# Shaping a minibinder for a polymerase/histidinol phosphatase domain

The starting design is an 84-residue minibinder that lays one strand alongside a target strand and rests two helices on the neighbouring, largely nonpolar surface. Its target is a polymerase/histidinol phosphatase N-terminal domain-containing protein from Nitrososphaerota, possibly just one domain of it. All structures and binding effects here are computed, not measured.

Target sequence: MDDLQTELHCHNEFSNFQLGIKETPYDCGITIQEQLEQAYKTGLDAFFITNHNTLDGYKQLLDYKENHEKFKNIKIYPGEEVTTDQGIHVLTYGITETIRSGQSFEEILDMVKSQDAISCAPHPFALK

Starting binder: QRERPAISDEELKERIRAFEDAAERHPELARLFAAVRRGGRDARLRLRINPEKNRLVAELYRRNRDGDFRERASAAIYIPPLAR

In silico complex, binder last:
């Protein structure tokens, strides 16, 4: 049995819009269609969409996937890459509501916990 | 396209939690996470999961100057049986 391959850090076109950052030639310009095609080529079984400071893009990915048989076996999960008040990024997985940027690390972790979600946070020293 | 064994959302969530817990105990994995954050949009983090084994493999990919993502680091983690 082959390993299941899950992507835990990725971005699409909705990330660019939320940050106000100009589109780069790499990930920030990728449409949801292009993102799903790349996931298909790679053989990904699942991915968490972790756009910067927004849950946006998740519903659009789900809608596109559900209307295209080619992608039926790719599972898509919500997430976010949240920027702290110190400029550090916290990856979150399984959130149901956008966590606002610019909060302290502890406030962001509390929000993740309140949503029954998972964080891949900086080293355990910050988590305790 | 090849069919793959189903993994439940709950089992996937438990494997990701086990991975995060392992990162808390192993500074080497914390450095992998830091490298992912530093790479920003040029970094990808993939987790390979075998439902029949108590093993996870975390893989860091980074974008080369050619635009292609290449694996730059990995770590294999043995987890206890997920018995809950």
């Amino acid at each position: 049995m082959d390993d299941l391959q899950t992507e835990l850090h990725c971005h699409n076109e909705f990330s660019n819009f939320q940050l106000g950052i100009k589109e780069t030639p790499y990930d920030c310009g990728i449409t949801i269609q292009e993102q799903l095609e790349q996931a298909y080529k790679t053989g990904l079984d699942a991915f968490f969409i972790t756009n910067h400071n927004t849950l946006d893009g998740y519903k659009q990915l789900l809608d596109y996937k559900e209307n295209h048989e080619k992608f039926k076996n790719i599972k898509i999960y919500p997430g976010e890459e949240v920027t702290t008040d110190q400029g550090i990024h916290v990856l979150t997985y399984g959130i149901t509501e956008t966590i606002r940027s610019g909060q302290s690390f502890e406030e962001i972790l509390d929000m993740v916990k309140s949503q029954d979600a998972i964080s891949c946070a900086p080293h355990p020293f910050a988590l305790k | 396209q090849r069919e793959r064994p189903a993994i439940s959302d709950e089992e996937l969530k438990e494997r990701i939690r086990a991975f995060e817990d392992a990162a808390e105990r192993h500074p080497e994995l914390a450095r992998l996470f830091a490298a992912v954050r530093r790479g920003g949009r040029d970094a990808r983090l993939r987790l390979r999961i075998n439902p029949e084994k108590n093993r996870l493999v975390a893989e860091l990919y980074r974008r080369n100057r050619d635009g292609d993502f290449r694996e730059r680091a990995s770590a294999a983690i043995y987890i206890p049986p997920l018995a809950r």

Each step mutates the running best, initially the starting design, and is judged against it. Mutations are always in the binder, and target residues are identified as such.

## The loops and the first helix

Does Pro51 to Asp raise, lower or preserve binding? Pro51 sits just past the binder's first strand, against target Leu4. Predicted binding drops sharply, with no reliable pose. A charge probably suits that leucine poorly, and the loop also loses proline's rigidity.

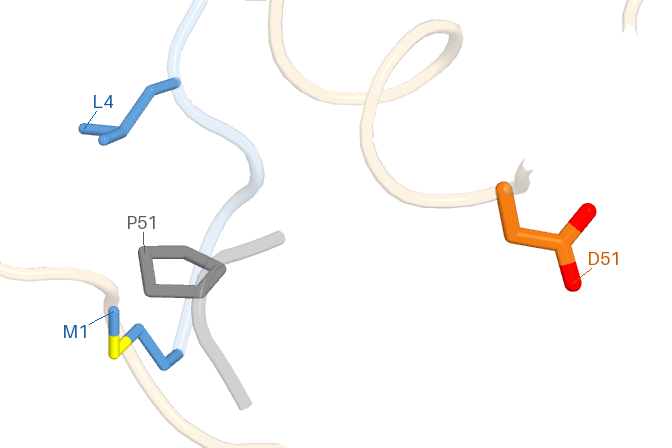
Pro51 to Asp, overlaid on the earlier pose near target Met1 and Leu4, with the old side chain gray, the new one orange and target residues blue. The close-ups each come from a single predicted structure, whose polar contacts are dashed; the text follows the consensus of the predictions, so the two can differ.

Would Arg2 to Val with Lys13 to Glu give a better binder? Arg2, in the opening loop, has no lasting contact; Lys13, in the first helix, salt-bridges target Asp116 and touches Ile118. No, the prediction is much worse, and the placement uncertain. Glutamate may repel that aspartate, though either mutation could be responsible.

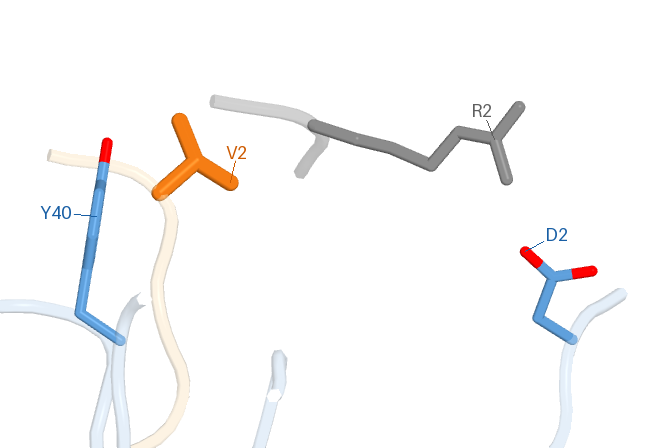
Arg2 to Val, overlaid on the earlier pose near target Asp2 and Tyr40.

Does Glu52 to Ile help or hurt? This loop residue makes no consistent contact with the target. It is predicted to hurt badly, leaving no dependable pose. The contacts do not explain why.

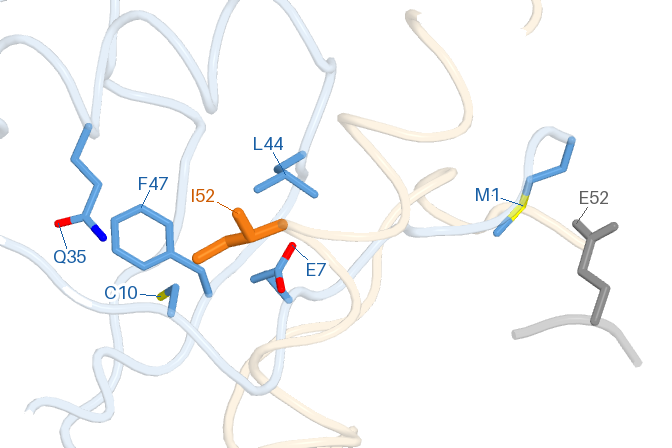
Glu52 to Ile, overlaid on the earlier pose with target Met1, Glu7 and Leu44.

Could Glu24 to Gln tighten the hold? Glu24 lies in the first helix, without a steady target partner. Yes, the modelled hold is tighter, and this becomes the running best. Glutamine finds no partner either, so contacts offer no explanation, though shedding a negative charge may suit an acidic target.

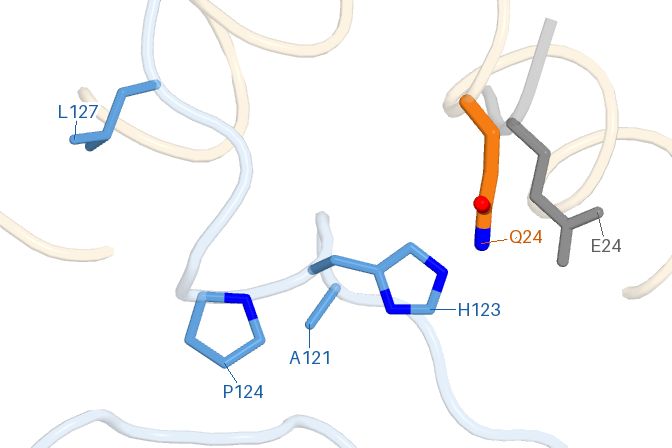
Glu24 to Gln, with target Ala121, His123, Pro124 and Leu127.

## The paired strand and its surroundings

How would binding shift with Arg2 to Asn and Arg48 to Tyr? In the running best, Arg2 salt-bridges target Asp45, and Arg48, on the first strand, does the same with target Asp3. It is expected to weaken greatly, and no convincing pose emerges. Removing both charge pairs is a plausible cause.

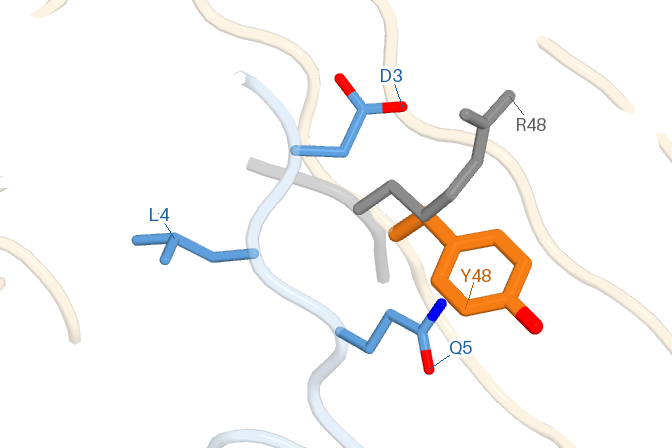
Arg48 to Tyr, with target Asp3, Leu4 and Gln5.

Do Arg41 to Tyr and Arg44 to Leu weaken or strengthen binding? Loop residue Arg41 touches target His11 and Cys28 and hydrogen-bonds to Asp27's backbone; strand residue Arg44 lies against target Glu7 and Cys10. They weaken predicted binding severely, leaving the pose unresolved. This acidic stretch may prefer positive side chains.

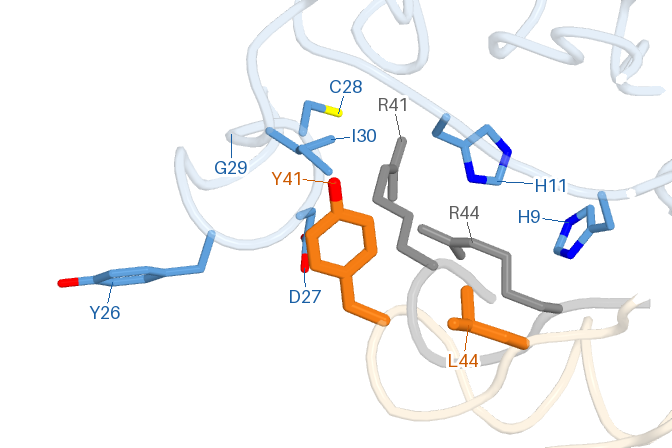
Arg41 to Tyr and Arg44 to Leu, overlaid on the earlier pose near target His9, His11, Asp27 and Cys28.

Will Gly40 to Tyr with Arg46 to Asn raise or lower binding? Loop residue Gly40 grazes target His9 and His11, while strand residue Arg46 salt-bridges target Glu7. The pair lowers it in the model. Tyr40 only brushes target His9, and Asn46 hydrogen-bonds to target Gln5 and Thr6's backbone. Those bonds may not repay the lost salt bridge, though losing a flexible glycine could also matter.

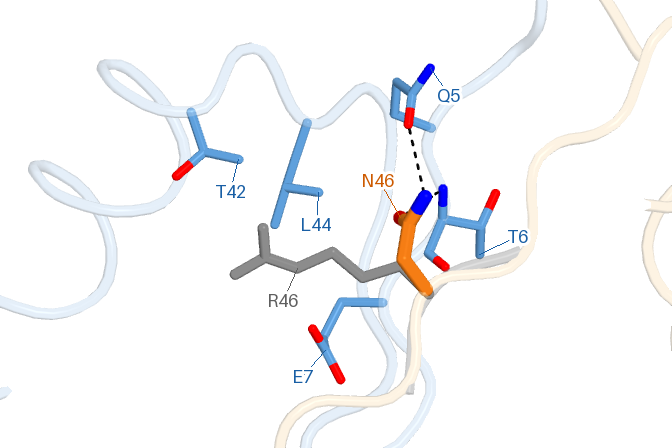
Arg46 to Asn, with target Gln5, Thr6 and Glu7.

Is Phe33 to Tyr a route to a better binder? Phe33, in the second helix, nestles against target Cys120 and Pro122. No, the predicted binder is worse. Tyrosine hydrogen-bonds to the backbone of target Leu91 and Cys120, but binder Leu45 loses its backbone hydrogen bond to target Glu7. Accommodating the hydroxyl may disturb the neighbouring strand.

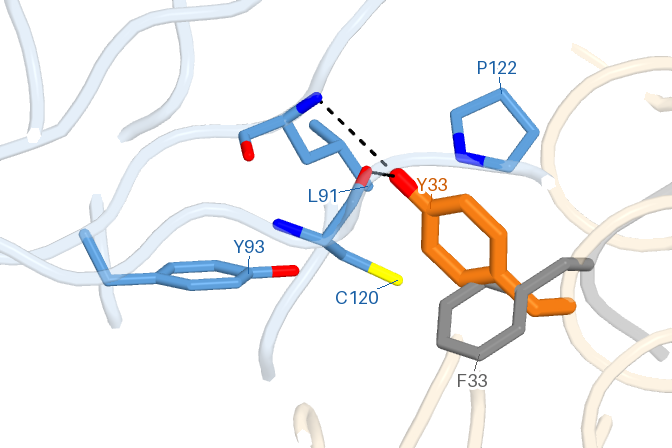
Phe33 to Tyr, with target Leu91, Tyr93, Cys120 and Pro122.

Is Ile49 to Leu helpful, harmful or neutral? Ile49 pairs backbone to backbone with target Leu4. It is computed to be harmful. Leucine keeps the pairing and adds packing there, but binder Phe19 loses touch with target Leu8. Isoleucine, which branches close to the backbone, may support the strand better.

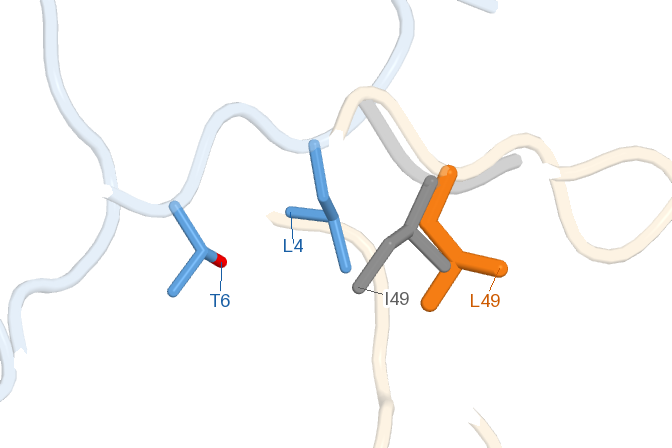
Ile49 to Leu, with target Leu4 and Thr6.

## Where helices and strand meet the target

Can Gln1 to Asn with Val36 to Gln give a firmer grip? Terminal Gln1 skims target Asn73, and Val36, in the second helix, rests on target His9. No, the predicted grip is far looser. Asn1 has no regular partner, Gln36 only grazes target His9 and Leu91, and binder Leu45 loses its backbone bond to target Glu7. A polar side chain may fit poorly at position 36.

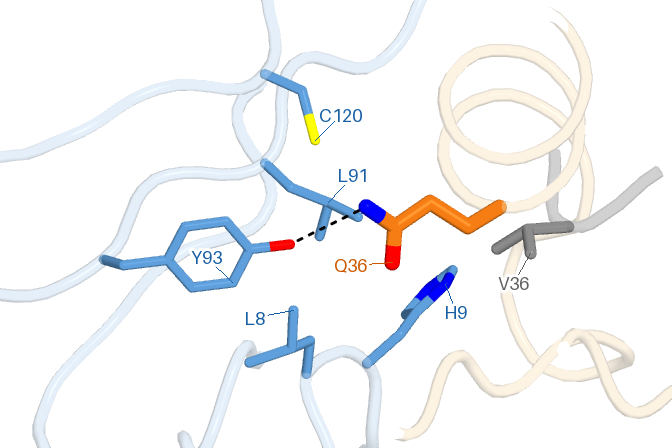
Val36 to Gln, with target Leu8, His9 and Leu91.

What happens to binding with Leu12 to Ser and Arg17 to Lys? In the first helix, Leu12 packs against target Phe48 and Tyr77, while Arg17 salt-bridges target Asp116 and touches Ile118. It is predicted to fall steeply, with no trustworthy pose. Lysine keeps the charge, so serine's lack of nonpolar bulk is the likelier cause, although neither mutation is tested alone.

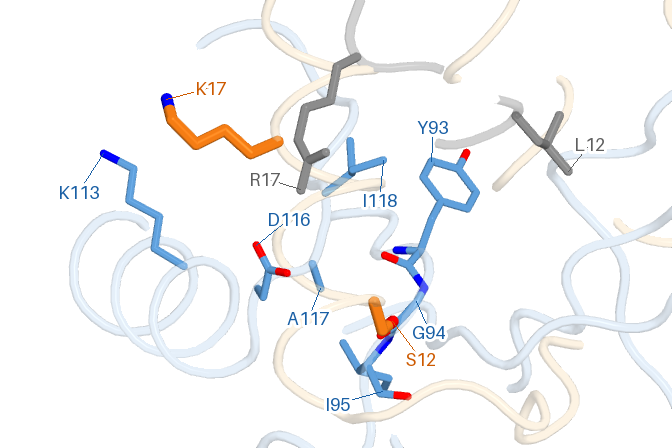
Leu12 to Ser and Arg17 to Lys, overlaid on the earlier pose near target Tyr93, Asp116 and Ile118.

Would Ala43 to Glu with Leu47 to Ile strengthen or weaken binding? On the first strand, Ala43 makes a backbone hydrogen bond to target His9; Leu47 pairs with target Thr6 and touches Leu8. Modelled binding weakens markedly. These contacts survive and Ile47 adds packing on target Thr6, but binder Phe33 leaves target Pro122. The added negative charge or altered packing could be responsible.

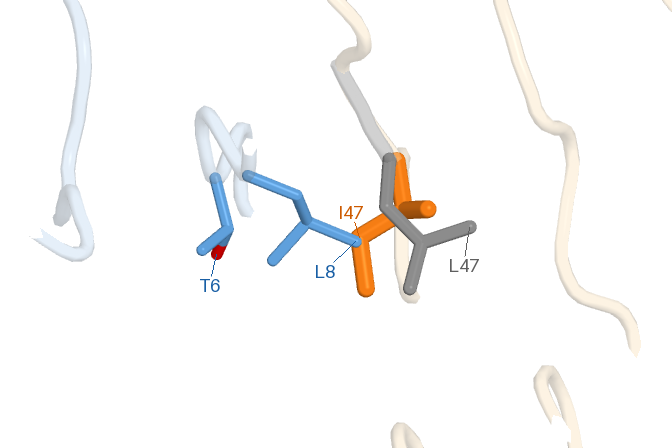
Leu47 to Ile, with target Thr6 and Leu8.

Does Arg48 to His raise, preserve or lower binding? Arg48 forms the strand's salt bridge to target Asp3. It lowers predicted binding. Histidine touches target Asp3 and Gln5 without the bridge, and new contacts from binder Arg46 apparently do not compensate. Together with the earlier tyrosine variant, this suggests a positive charge matters here.

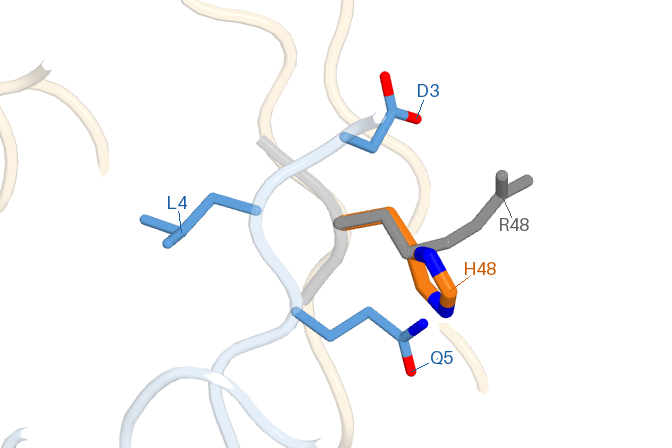
Arg48 to His, with target Asp3, Leu4 and Gln5.

Would Arg17 to Tyr with Arg41 to Phe improve the binder? Arg17 engages target Asp116 and Ile118; Arg41 engages target His11, Asp27 and Cys28. No, it is predicted to be much worse. Tyr17 retains only target Ile118, while Phe41 spreads across target His11, Glu23, Asp27, Cys28 and His52. Broader packing seems a poor trade for the two arginines' polar bonds.

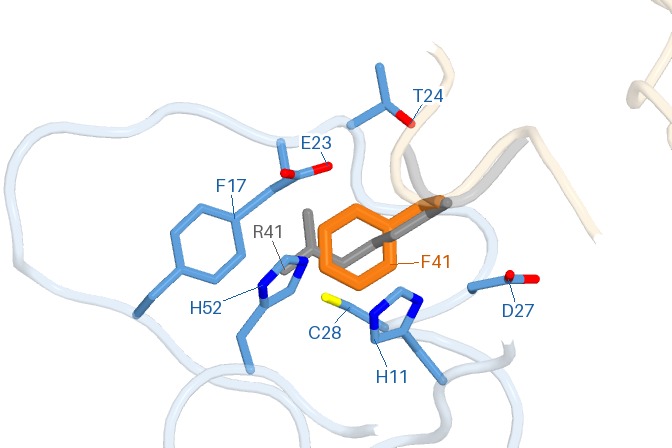
Arg41 to Phe, with target His11, Glu23, Asp27, Cys28 and His52.

## The helical face and the binder's strands

Do Glu20 to Val and Ala34 to Glu help or hurt? Glu20, in the first helix, leans on target Cys120; Ala34, in the second, has no stable contact. They help in the prediction, and both enter the running best. Val20 touches target Ile118 and Cys120, while Glu34 just reaches target Pro122. Valine plausibly suits this nonpolar patch better than a charge, but its share of the gain is not isolated.

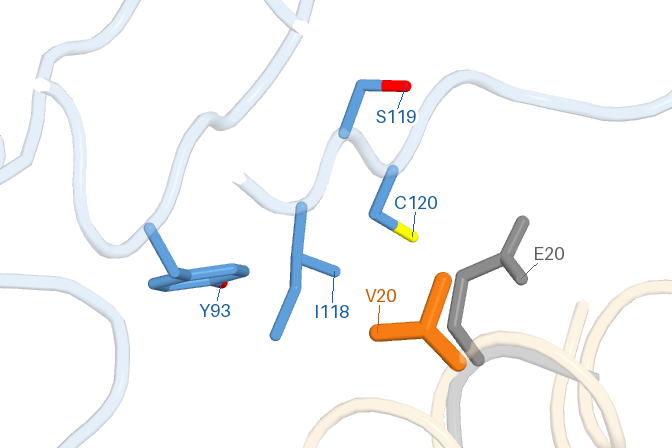
Glu20 to Val, with target Tyr93, Ile118, Ser119 and Cys120.

Could Val36 to Tyr with Arg63 to Trp tighten the hold? Val36 sits on target His9, and Arg63, in the second strand, on target Tyr26. No, the computed hold is much looser. Tyr36 still meets target His9, while Trp63 lies against target Ile30 and Gln38. The rings may be too bulky, and both replacements tried for Val36 are consistent with a preference for something compact.

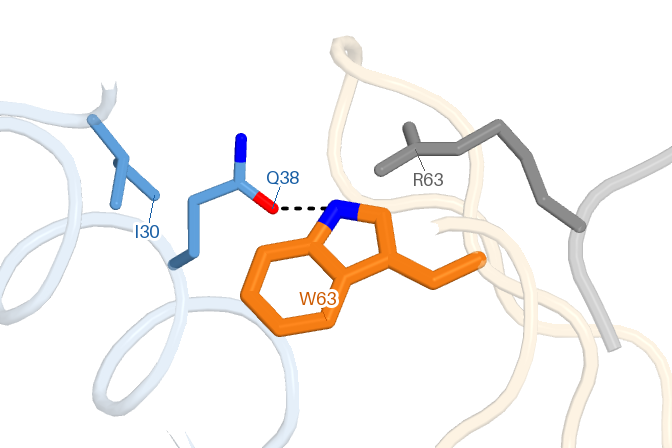
Arg63 to Trp near target Ile30 and Gln38, with the old binder overlaid on the new pose.

How would binding respond to Ala23 to Ser and Asn50 to Lys? Ala23, in the first helix, brushes target Phe125; Asn50, on the first strand, hydrogen-bonds to target Asp3. Predicted binding hardly shifts, and neither mutation is kept. Ser23 grazes target Cys120, and Lys50 salt-bridges target Asp3. That bridge may add little because binder Arg48 already pairs with the same aspartate.

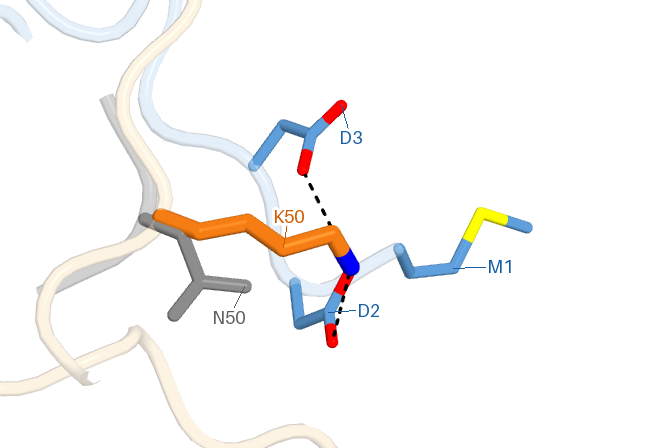
Asn50 to Lys, with target Met1, Asp2 and Asp3.

Do Lys13 to Phe and Arg37 to Ile weaken or strengthen binding? Lys13 salt-bridges and hydrogen-bonds to target Asp116, while Arg37, in the second helix, touches target Pro122. They strengthen predicted binding, and both join the running best. Phe13 settles against target Phe48, Tyr77, Gly94 and Ile118, and Ile37 against target His89, Leu91 and Pro122. Covering this nonpolar surface probably outweighs the lost salt bridge, though the credit cannot be divided.

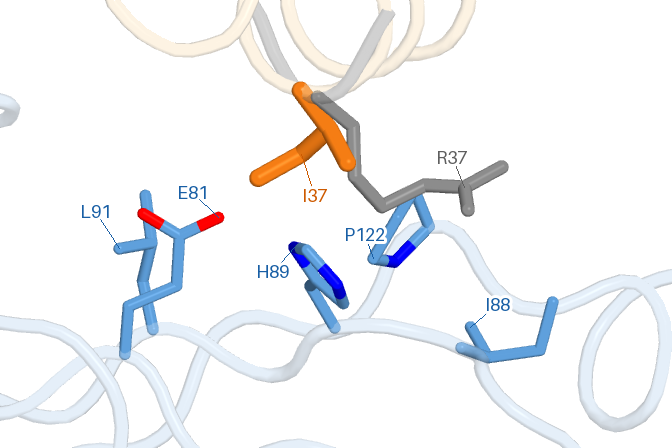
Arg37 to Ile, with target His89, Leu91 and Pro122.

Will Leu45 to Ile with Arg63 to His raise or lower binding? Leu45 bonds through its backbone to target Glu7 and Leu8 and packs against the latter; Arg63 now has no steady partner. Predicted binding falls substantially. Ile45 keeps those contacts and adds target His9, and His63 stays unengaged, but binder Ile7 loses its backbone bond to target Lys75. The new branching may unsettle the fit, though the contacts give no clear cause.

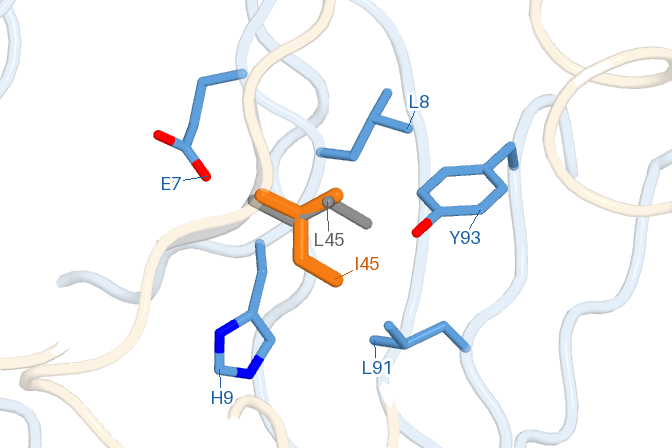
Leu45 to Ile, with target Glu7, Leu8, His9 and Leu91.

## The interface as a whole

The best design overall carries Lys13 to Phe, Glu20 to Val, Glu24 to Gln, Ala34 to Glu and Arg37 to Ile. It is predicted to bind far better than the starting design, with a confidently modelled interface.

Final binder: QRERPAISDEELFERIRAFVDAAQRHPELARLFEAVIRGGRDARLRLRINPEKNRLVAELYRRNRDGDFRERASAAIYIPPLAR

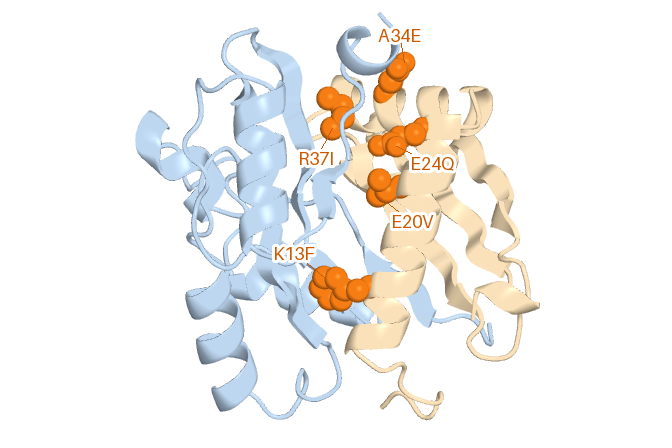
The final complex, with the target pale blue, the binder pale orange and side chains that differ from the start as orange spheres.

The predictions favor a binder strand, residues 43 to 49, paired with target residues 4 to 9. Leu45, Leu47, Ile49 and the nearby Pro51 are best retained, since even designs with leucine and isoleucine swaps fare worse. Positive side chains suit the acidic edge, with binder Arg4, Arg41, Arg46 and Arg48 meeting target Asp45, Asp27, Glu7 and Asp3, respectively.

On the helices, the predictions favor nonpolar side chains. Binder Leu12, Phe13, Ile16 and Val20 cover the patch around target Phe48, Tyr77, Ile118 and Cys120. Binder Phe33 and Ile37 cover target Leu91 and Pro122, and compact Val36 meets target His9. Just off the interface, glutamine is preferred to glutamate at binder position 24.

The changes to avoid are replacing the edge arginines with neutral residues, adding a hydroxyl at binder position 33, and putting polar or bulky groups at 12 or 36, though much of this evidence comes from paired mutations. Extra contacts alone do not ensure better predicted binding; this target appears to want nonpolar cover from the helices while the strand's pairing and salt bridges stay intact.